Nanobody replacements against a molybdopterin synthase sulfur carrier subunit

The starting design is a 120-residue nanobody with no reliably predicted way of sitting on its target, the molybdopterin synthase sulfur carrier subunit from Cerasicoccus (possibly just one domain of it). All structures and outcomes here come from computation, not from experiment.

Target sequence: MKSVTMLYFAQLSAQAGCAEERWETDVSSLQELFAELKQQHTWTLSLNKVRFARNDAFCAADESFDDGDVLAIMPPMSGG

Starting nanobody: QVQLQESGGGLVQAGGSLRLSCAASGSISSIDAMGWYRQAPGKQRELVAAIFRAGHTFYANSVKGRFTISRDNAANTVYLQMNSLKPEDTAVYYCNVDLRIPGRPSEDYWGQGTQVTVSS

Structure prediction before any mutation:
């Protein structure tokens, strides 16, 4: 069981109802974490449309994360 | 209503510096996150840097170590200090803010964009 800080941008934060929340999970990859969050927040964007950041840098969806990490999920933007 | 005022863009030689500012004004209860995106011609808009109310910051790998995001909570203003600029940093830079309105989901707002051009 890991506890992470989730940060959401733009439409993801609007749909989640928060820009920041604590999240507890036992999945190991960011793509699995996205599936949990998408179900909970009823996000409409698919995995291939979002970008991930771990702590202070962008990262790939197949990367793992650790307890206490700060994770951000961002939608693509096409012109505002 | 909320208005965003971006400033600080322009033309600069490679290796130079610019500081972008984005001030939010209007009926604002709080700002949860502020960030800068950029869009170069023929490319998708990409996140450059973001800062959250609790102080968490994120940077694109291409700018890490050269750009610094900061915010002034009293002035509802976000800054992007851009050092060691390169021609590939040439883009229109957009400010984005996520606002918290009590009892409602957060909303995000975009600036009009400011051009940054880095000559070689």
């Amino acid at each position: 069981m890991k506890s992470v800080t989730m940060l959401y941008f733009a439409q993801l934060s609007a749909q989640a109802g928060c820009a920041e929340e604590r999240w507890e999970t036992d999945v190991s990859s960011l793509q699995e974490l996205f599936a949990e969050l998408k179900q909970q927040h009823t996000w409409t964007l698919s995995l291939n449309k979002v970008r991930f950041a771990r702590n202070d840098a962008f990262c790939a969806a197949d990367e793992s994360f650790d307890d206490g990490d700060v994770l951000a999920i961002m939608p693509p933007m096409s012109g505002g | 209503q909320v208005q965003l005022q971006e400033s600080g863009g322009g033309l600069v030689q490679a290796g130079g510096s610019l500081r972008l500012s984005c001030a939010a004004s209007g009926s604002i209860s709080s700002i949860d996150a502020m960030g800068w995106y950029r869009q170069a011609p023929g490319k998708q808009r990409e996140l450059v840097a973001a800062i959250f109310r609790a102080g968490h910051t994120f940077y694109a790998n291409s700018v890490k170590g050269r750009f610094t995001i900061s915010r002034d909570n009293a002035a509802n203003t976000v800054y992007l200090q851009m050092n060691s600029l390169k021609p590939e940093d040439t883009a229109v830079y957009y400010c984005n803010v996520d606002l918290r309105i009590p009892g409602r989901p957060s909303e995000d707002y975009w600036g009009q964009g400011t051009q940054v051009t880095v000559s070689s």

Numbering runs sequentially along each chain and follows no antibody scheme. Each design is made from the reference, meaning the best so far, and compared with it. Replacements are always in the binder.

1. F52K+A54R+D98L puts two positive side chains into CDR2 and removes a negative one from CDR3. Without a settled pose, none of the old residues has a known partner. Predicted affinity goes down. The pose stays uncertain, so no single replacement can be blamed, and the start remains the reference.

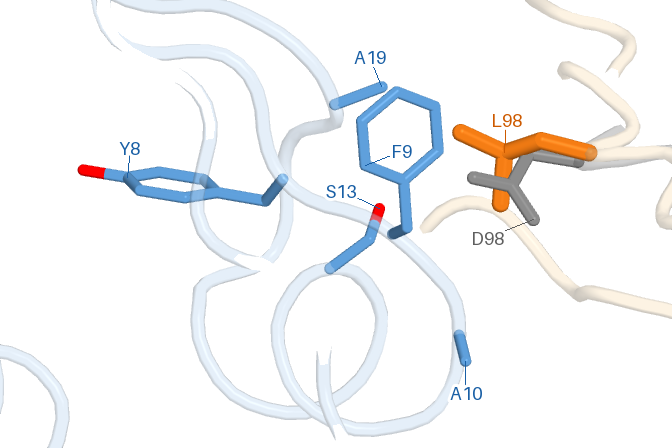
D98L near target Tyr8, Phe9 and Ala10, with the old side chain gray, the new one orange and target residues blue. Each close-up shows one of several predicted models, with close polar atoms joined by dashes; the text counts only contacts that most of the models share.

2. Y59G removes a CDR2 tyrosine with no assignable contacts. This is expected to leave the complex about as stable as before. There is still no dependable pose to interpret, and Tyr59 stays.

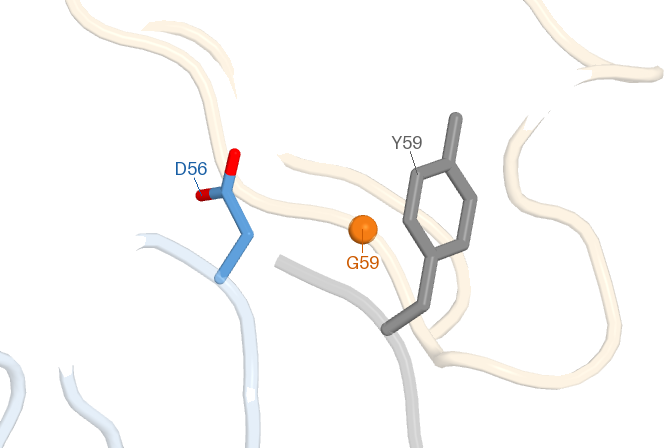
Y59G beside target Asp56.

3. F52V+D98K+D108S shrinks a CDR2 ring and removes two CDR3 acids, none with an established contact. The modelled binder holds the target more loosely than the reference does. Its placement is too uncertain to say why, and the set is dropped.

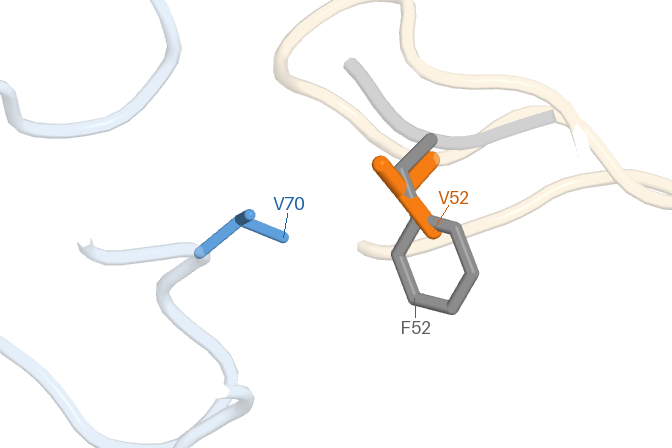
F52V near target Val70, with the old binder laid onto the new pose.

4. D32S exchanges a CDR1 acid, whose partners are unknown, for a small neutral residue. In predicted binding, it roughly ties with the reference. No clear pose emerges, and Asp32 is retained.

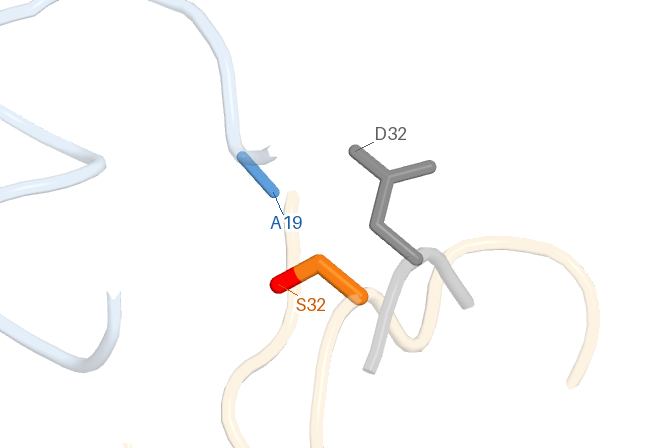
D32S beside target Ala19.

5. H56F trades a polar CDR2 ring, also without defined contacts, for a nonpolar one. Computed binding is essentially unaffected. With the binder still unplaced, this says little about the position's preferences, and His56 stays.

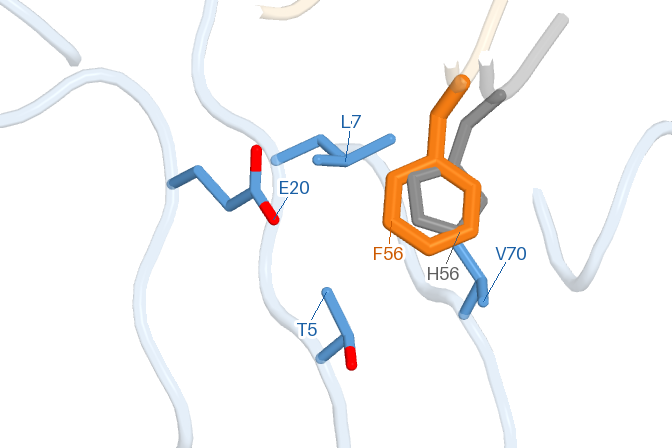
H56F with target Thr5, Leu7, Glu20 and Val70.

6. F58L+R100S removes a ring from CDR2 and a long positive side chain from CDR3, neither with a trustworthy contact. Predicted affinity falls. The pose remains unresolved, this design alone cannot separate the two effects, and neither replacement is kept.

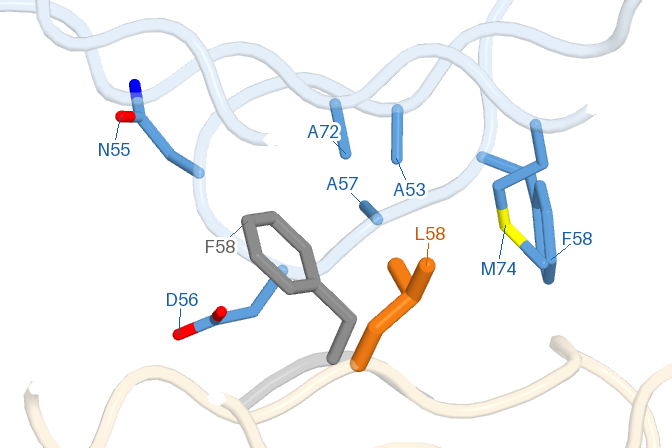
F58L near target Ala53, Asp56, Phe58 and Met74.

7. F58L now comes alone, again with no known partners for the binder's Phe58. It is expected to weaken the complex. Leucine is also hydrophobic, so the ring's size or flat shape may matter, though there are no reliable contacts to confirm that. The start is still the reference.

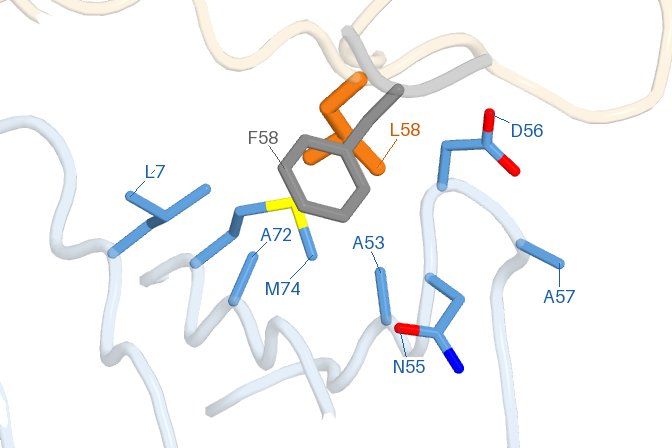
F58L with target Leu7, Ala53, Ala72 and Met74.

8. F52H replaces the unplaced Phe52 of CDR2 with a smaller ring that can hydrogen bond. The binder is predicted to hold on more tightly than the reference, and it now has a defined pose. His52 lies against target Leu7, Phe9 and Ala19 and hydrogen bonds to the backbone of Tyr8 and Ala19. Those bonds need a particular geometry, so they plausibly fix an orientation that phenylalanine cannot. This becomes the reference.

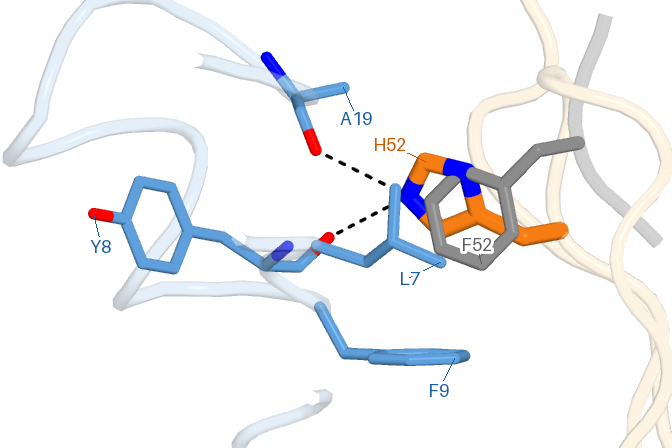
F52H among target Leu7, Tyr8, Phe9 and Ala19.

9. H52L puts leucine in place of the histidine that touches target Leu7, Phe9 and Ala19 and bonds to the target backbone. Predicted binding favors the reference by a wide margin, and the defined pose disappears. Leucine has neither a ring nor polar side-chain atoms, which suggests that hydrophobic bulk alone is not enough here. His52 stays.

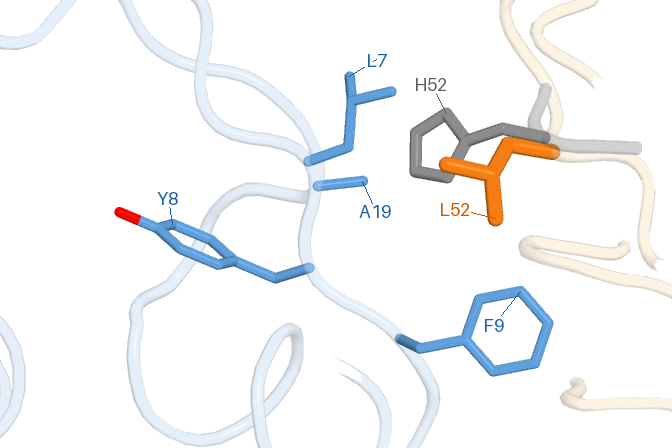
H52L with target Leu7, Tyr8, Phe9 and Ala19.

10. A54S+R100A alters two marginal contacts: Ala54 in CDR2 grazes target Leu7 and Glu20, while Arg100 in CDR3 brushes Ser13, Gly17, Cys18 and Ala19. Computed binding is enhanced. Ser54 makes the same faint contacts, but Ala100 settles against target Ala10. The binder's framework Leu47 also meets target Arg51, and its Ser106 meets Gln11. Shedding a long, little-used arginine may let CDR3 approach more closely, although neither replacement is tested alone. Both enter the reference.

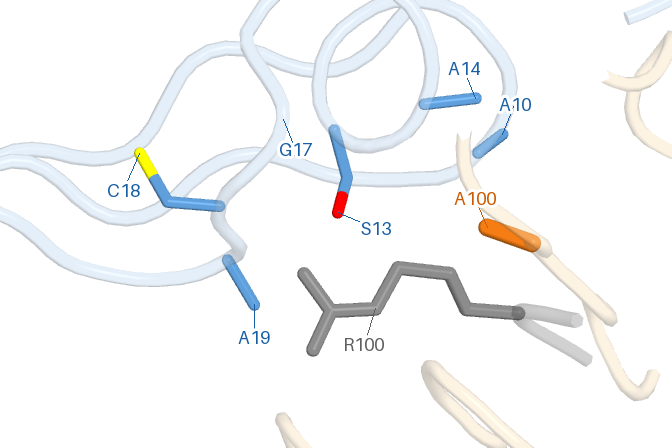
R100A near target Ala10, Ser13, Cys18 and Ala19.

11. D98A trims the CDR3 aspartate that rests against target Ala10. Predicted affinity rises. Ala98 only skims Ala10, while binder Asp108 gains contact with target Ser78 and binder Ser106 loses its hydrogen bond to the Gln11 backbone. A carboxylate is costly to bury against a methyl group, so the gain probably reflects removing that charge without adding bulk. This is the new reference.

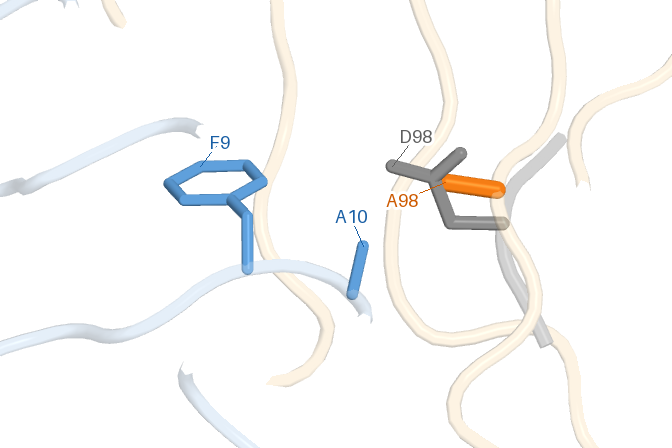
D98A beside target Phe9 and Ala10.

12. A50I+H52Y+S106G changes both CDR2 and CDR3. Ala50 hardly reaches target Phe58, His52 has its backbone bonds and contacts around target Phe9, and Ser106 lies on Ala10 and Gln11. The set is expected to strengthen the complex, and the pose shifts. Ile50 fits against target Phe58 and Met77, Tyr52 sits on Phe9 and Met74, and Gly106 has no lasting contact. Binder His56 picks up target Phe9, binder Phe58 picks up Met74, and framework Asn61 bonds to the backbone of target Phe58. In exchange, binder Asp32 loses its bond to the Ala10 backbone, Ala33 leaves Phe9, and Tyr37 leaves Met77. Fuller coverage of the target's aromatic and methionine side chains likely outweighs those losses, but the credit belongs to the set. All three carry forward.

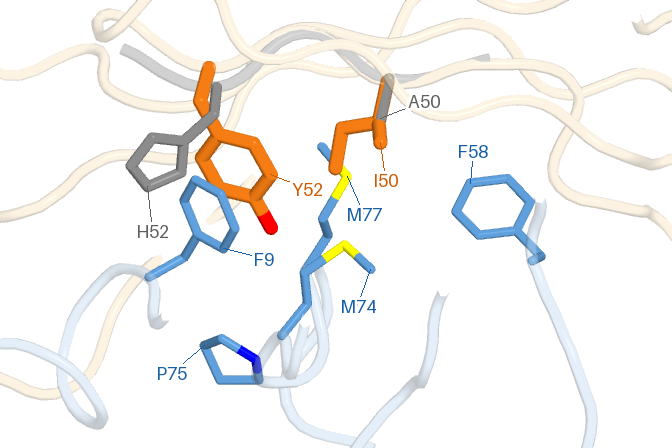
H52Y and A50I with target Phe9, Phe58, Met74 and Met77, the old binder laid onto the new pose.

13. D32Y+E107R enlarges Asp32, which just grazes target Ala10, and reverses the charge of CDR3's Glu107, which has no persistent contact. The modelled binder holds on far more loosely than the reference and no longer has a clear pose. Such sparse contacts do not explain so large a loss. The pair is discarded.

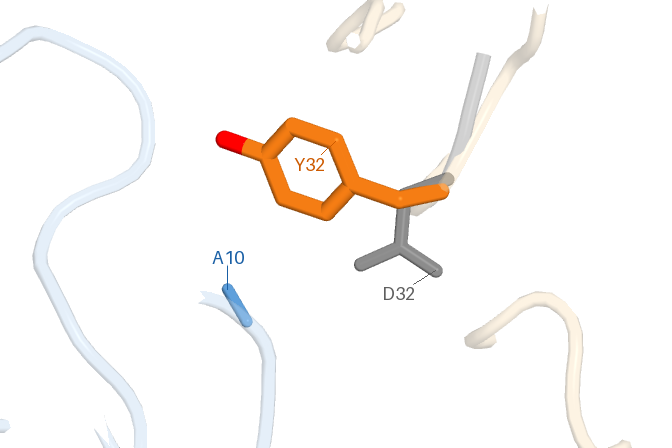
D32Y near target Ala10, with the variant laid onto the earlier design's pose.

14. Y52F+A98V+E107G takes the hydroxyl from Tyr52, which sits on target Phe9 and Met74, enlarges Ala98 against Met77, and removes the noncontacting Glu107 side chain. The reference has a large advantage in predicted binding. In a shifted pose, Phe52 touches target Leu7, Tyr8, Phe9, Ala72 and Met74, Val98 moves to Phe9 and Ala10, and Gly107 stays clear. Binder Ala33 and Ile50 reach Phe9 and Tyr37 regains Met77, but Leu47 leaves Arg51, Ile50 leaves Met77, and His56 leaves Phe9. The missing hydroxyl, crowding by valine or a floppier CDR3 could each contribute. The reference stands.

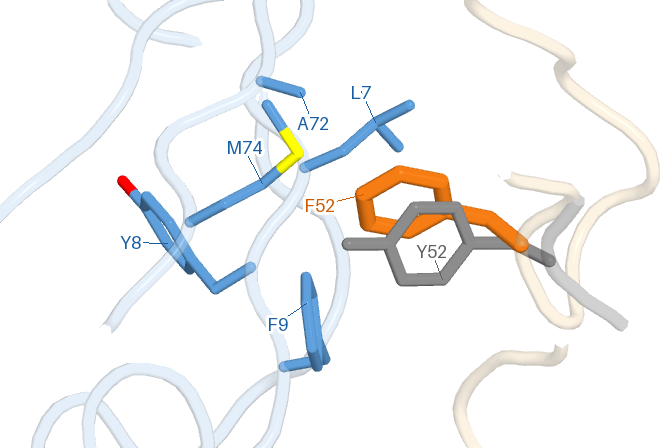
Y52F among target Leu7, Phe9, Ala72 and Met74, with the old binder laid onto the new pose.

15. H56F returns, this time with His56 resting on target Leu7 and Phe9. Computed binding is sharply diminished, and the pose becomes uncertain. Those nonpolar neighbors would seem to welcome phenylalanine, so the contacts alone do not explain it. Histidine's smaller size or polarity may matter only once there is a pose to disturb, which would fit the neutral result in design 5. His56 is kept.

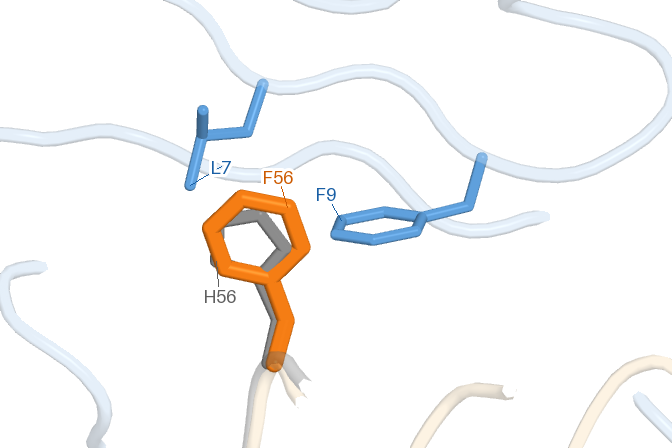
H56F beside target Leu7 and Phe9, with the variant laid onto the earlier design's pose.

16. G35D adds an acidic side chain at the end of CDR1, where glycine lightly touches target Met77. Predicted affinity stays about level. Asp35 presses against Met77, and binder Gly106 forms a backbone-to-backbone hydrogen bond with target Gly79, but binder Ile50, Asn96 and Asp108 all lose their packing on Met77. The gains and losses appear to cancel, and Gly35 remains.

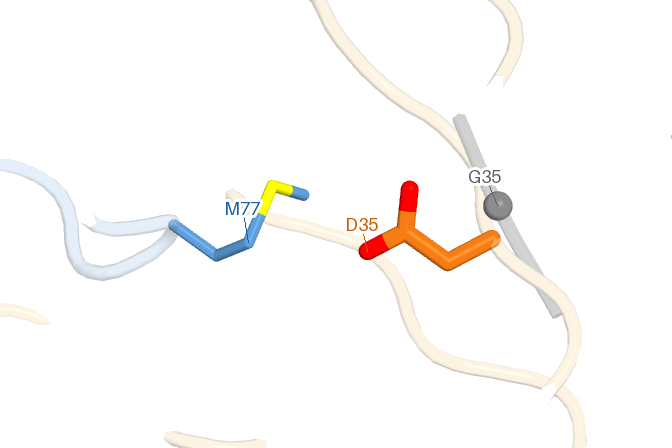
G35D beside target Met77.

17. I50A+A98V+D108S alters three residues that touch target Met77. Ile50 also meets target Phe58, and Asp108 lies against Ser78 and bonds to its backbone. The set is expected to weaken the complex greatly. The binder adopts a different pose, with Ala50 on target Phe9, Val98 on Ser13 and Ser108 only grazing Ala14. Dismantling the cluster around Met77 is the likely cause, though the individual effects cannot be separated. The set is dropped.

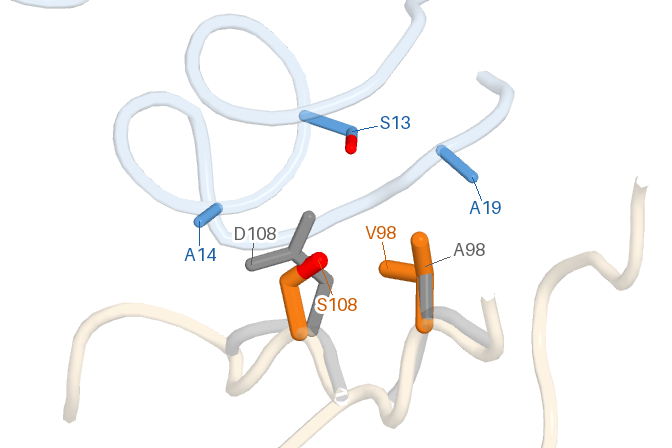
D108S and A98V near target Ser13, Ala14 and Ala19, with the old binder laid onto the new pose.

The best overall is design 12, which differs from the start by A50I+F52Y+A54S+D98A+R100A+S106G. Its predicted binding is far better than the start's, and its interface is modelled with confidence.

Final nanobody: QVQLQESGGGLVQAGGSLRLSCAASGSISSIDAMGWYRQAPGKQRELVAIIYRSGHTFYANSVKGRFTISRDNAANTVYLQMNSLKPEDTAVYYCNVALAIPGRPGEDYWGQGTQVTVSS

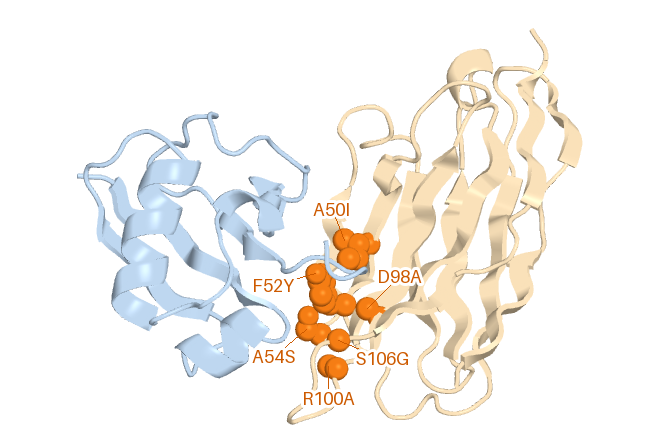
The final complex, with the target pale blue, the binder pale orange and side chains that differ from the start as orange spheres.

The predictions favor a binder that covers the target's largely nonpolar strand face (Leu7, Phe9, Ala53, Ala72 and Met74), along with its loop residues Phe58 and Met77. CDR2 does much of this work. It suits a ring with a polar group at 52 (tyrosine in the final pose), histidine at 56 and a branched hydrophobic residue at 50. The binder's own Phe58 spans target Phe9, Ala53, Asp56, Phe58, Ala72 and Met74. Around target Met77, the favored arrangement is binder Ile50, Asn96, a small uncharged Ala98, and Asp108, which also bonds to the Ser78 backbone.

Further contacts, never tested through side-chain replacements in this pose, line the edge. Binder Tyr59 pairs its backbone with target Asp56 and Phe58, Asn61 bonds to the target Phe58 backbone, and Leu47 rests on target Arg51 and Phe58. Binder Lys64 forms a salt bridge with Asp56 and bonds to the Asn55 backbone.

The predictions argue against leucine at binder positions 52 or 58, phenylalanine at 56, and changing several partners of Met77 at once. Aspartate at 98 does worse than alanine, and every set containing leucine, lysine or valine there loses, although none of those three is tested alone. Even on this nonpolar surface, the modelled interface seems to depend more on shape and well-placed polar groups than on extra hydrophobicity.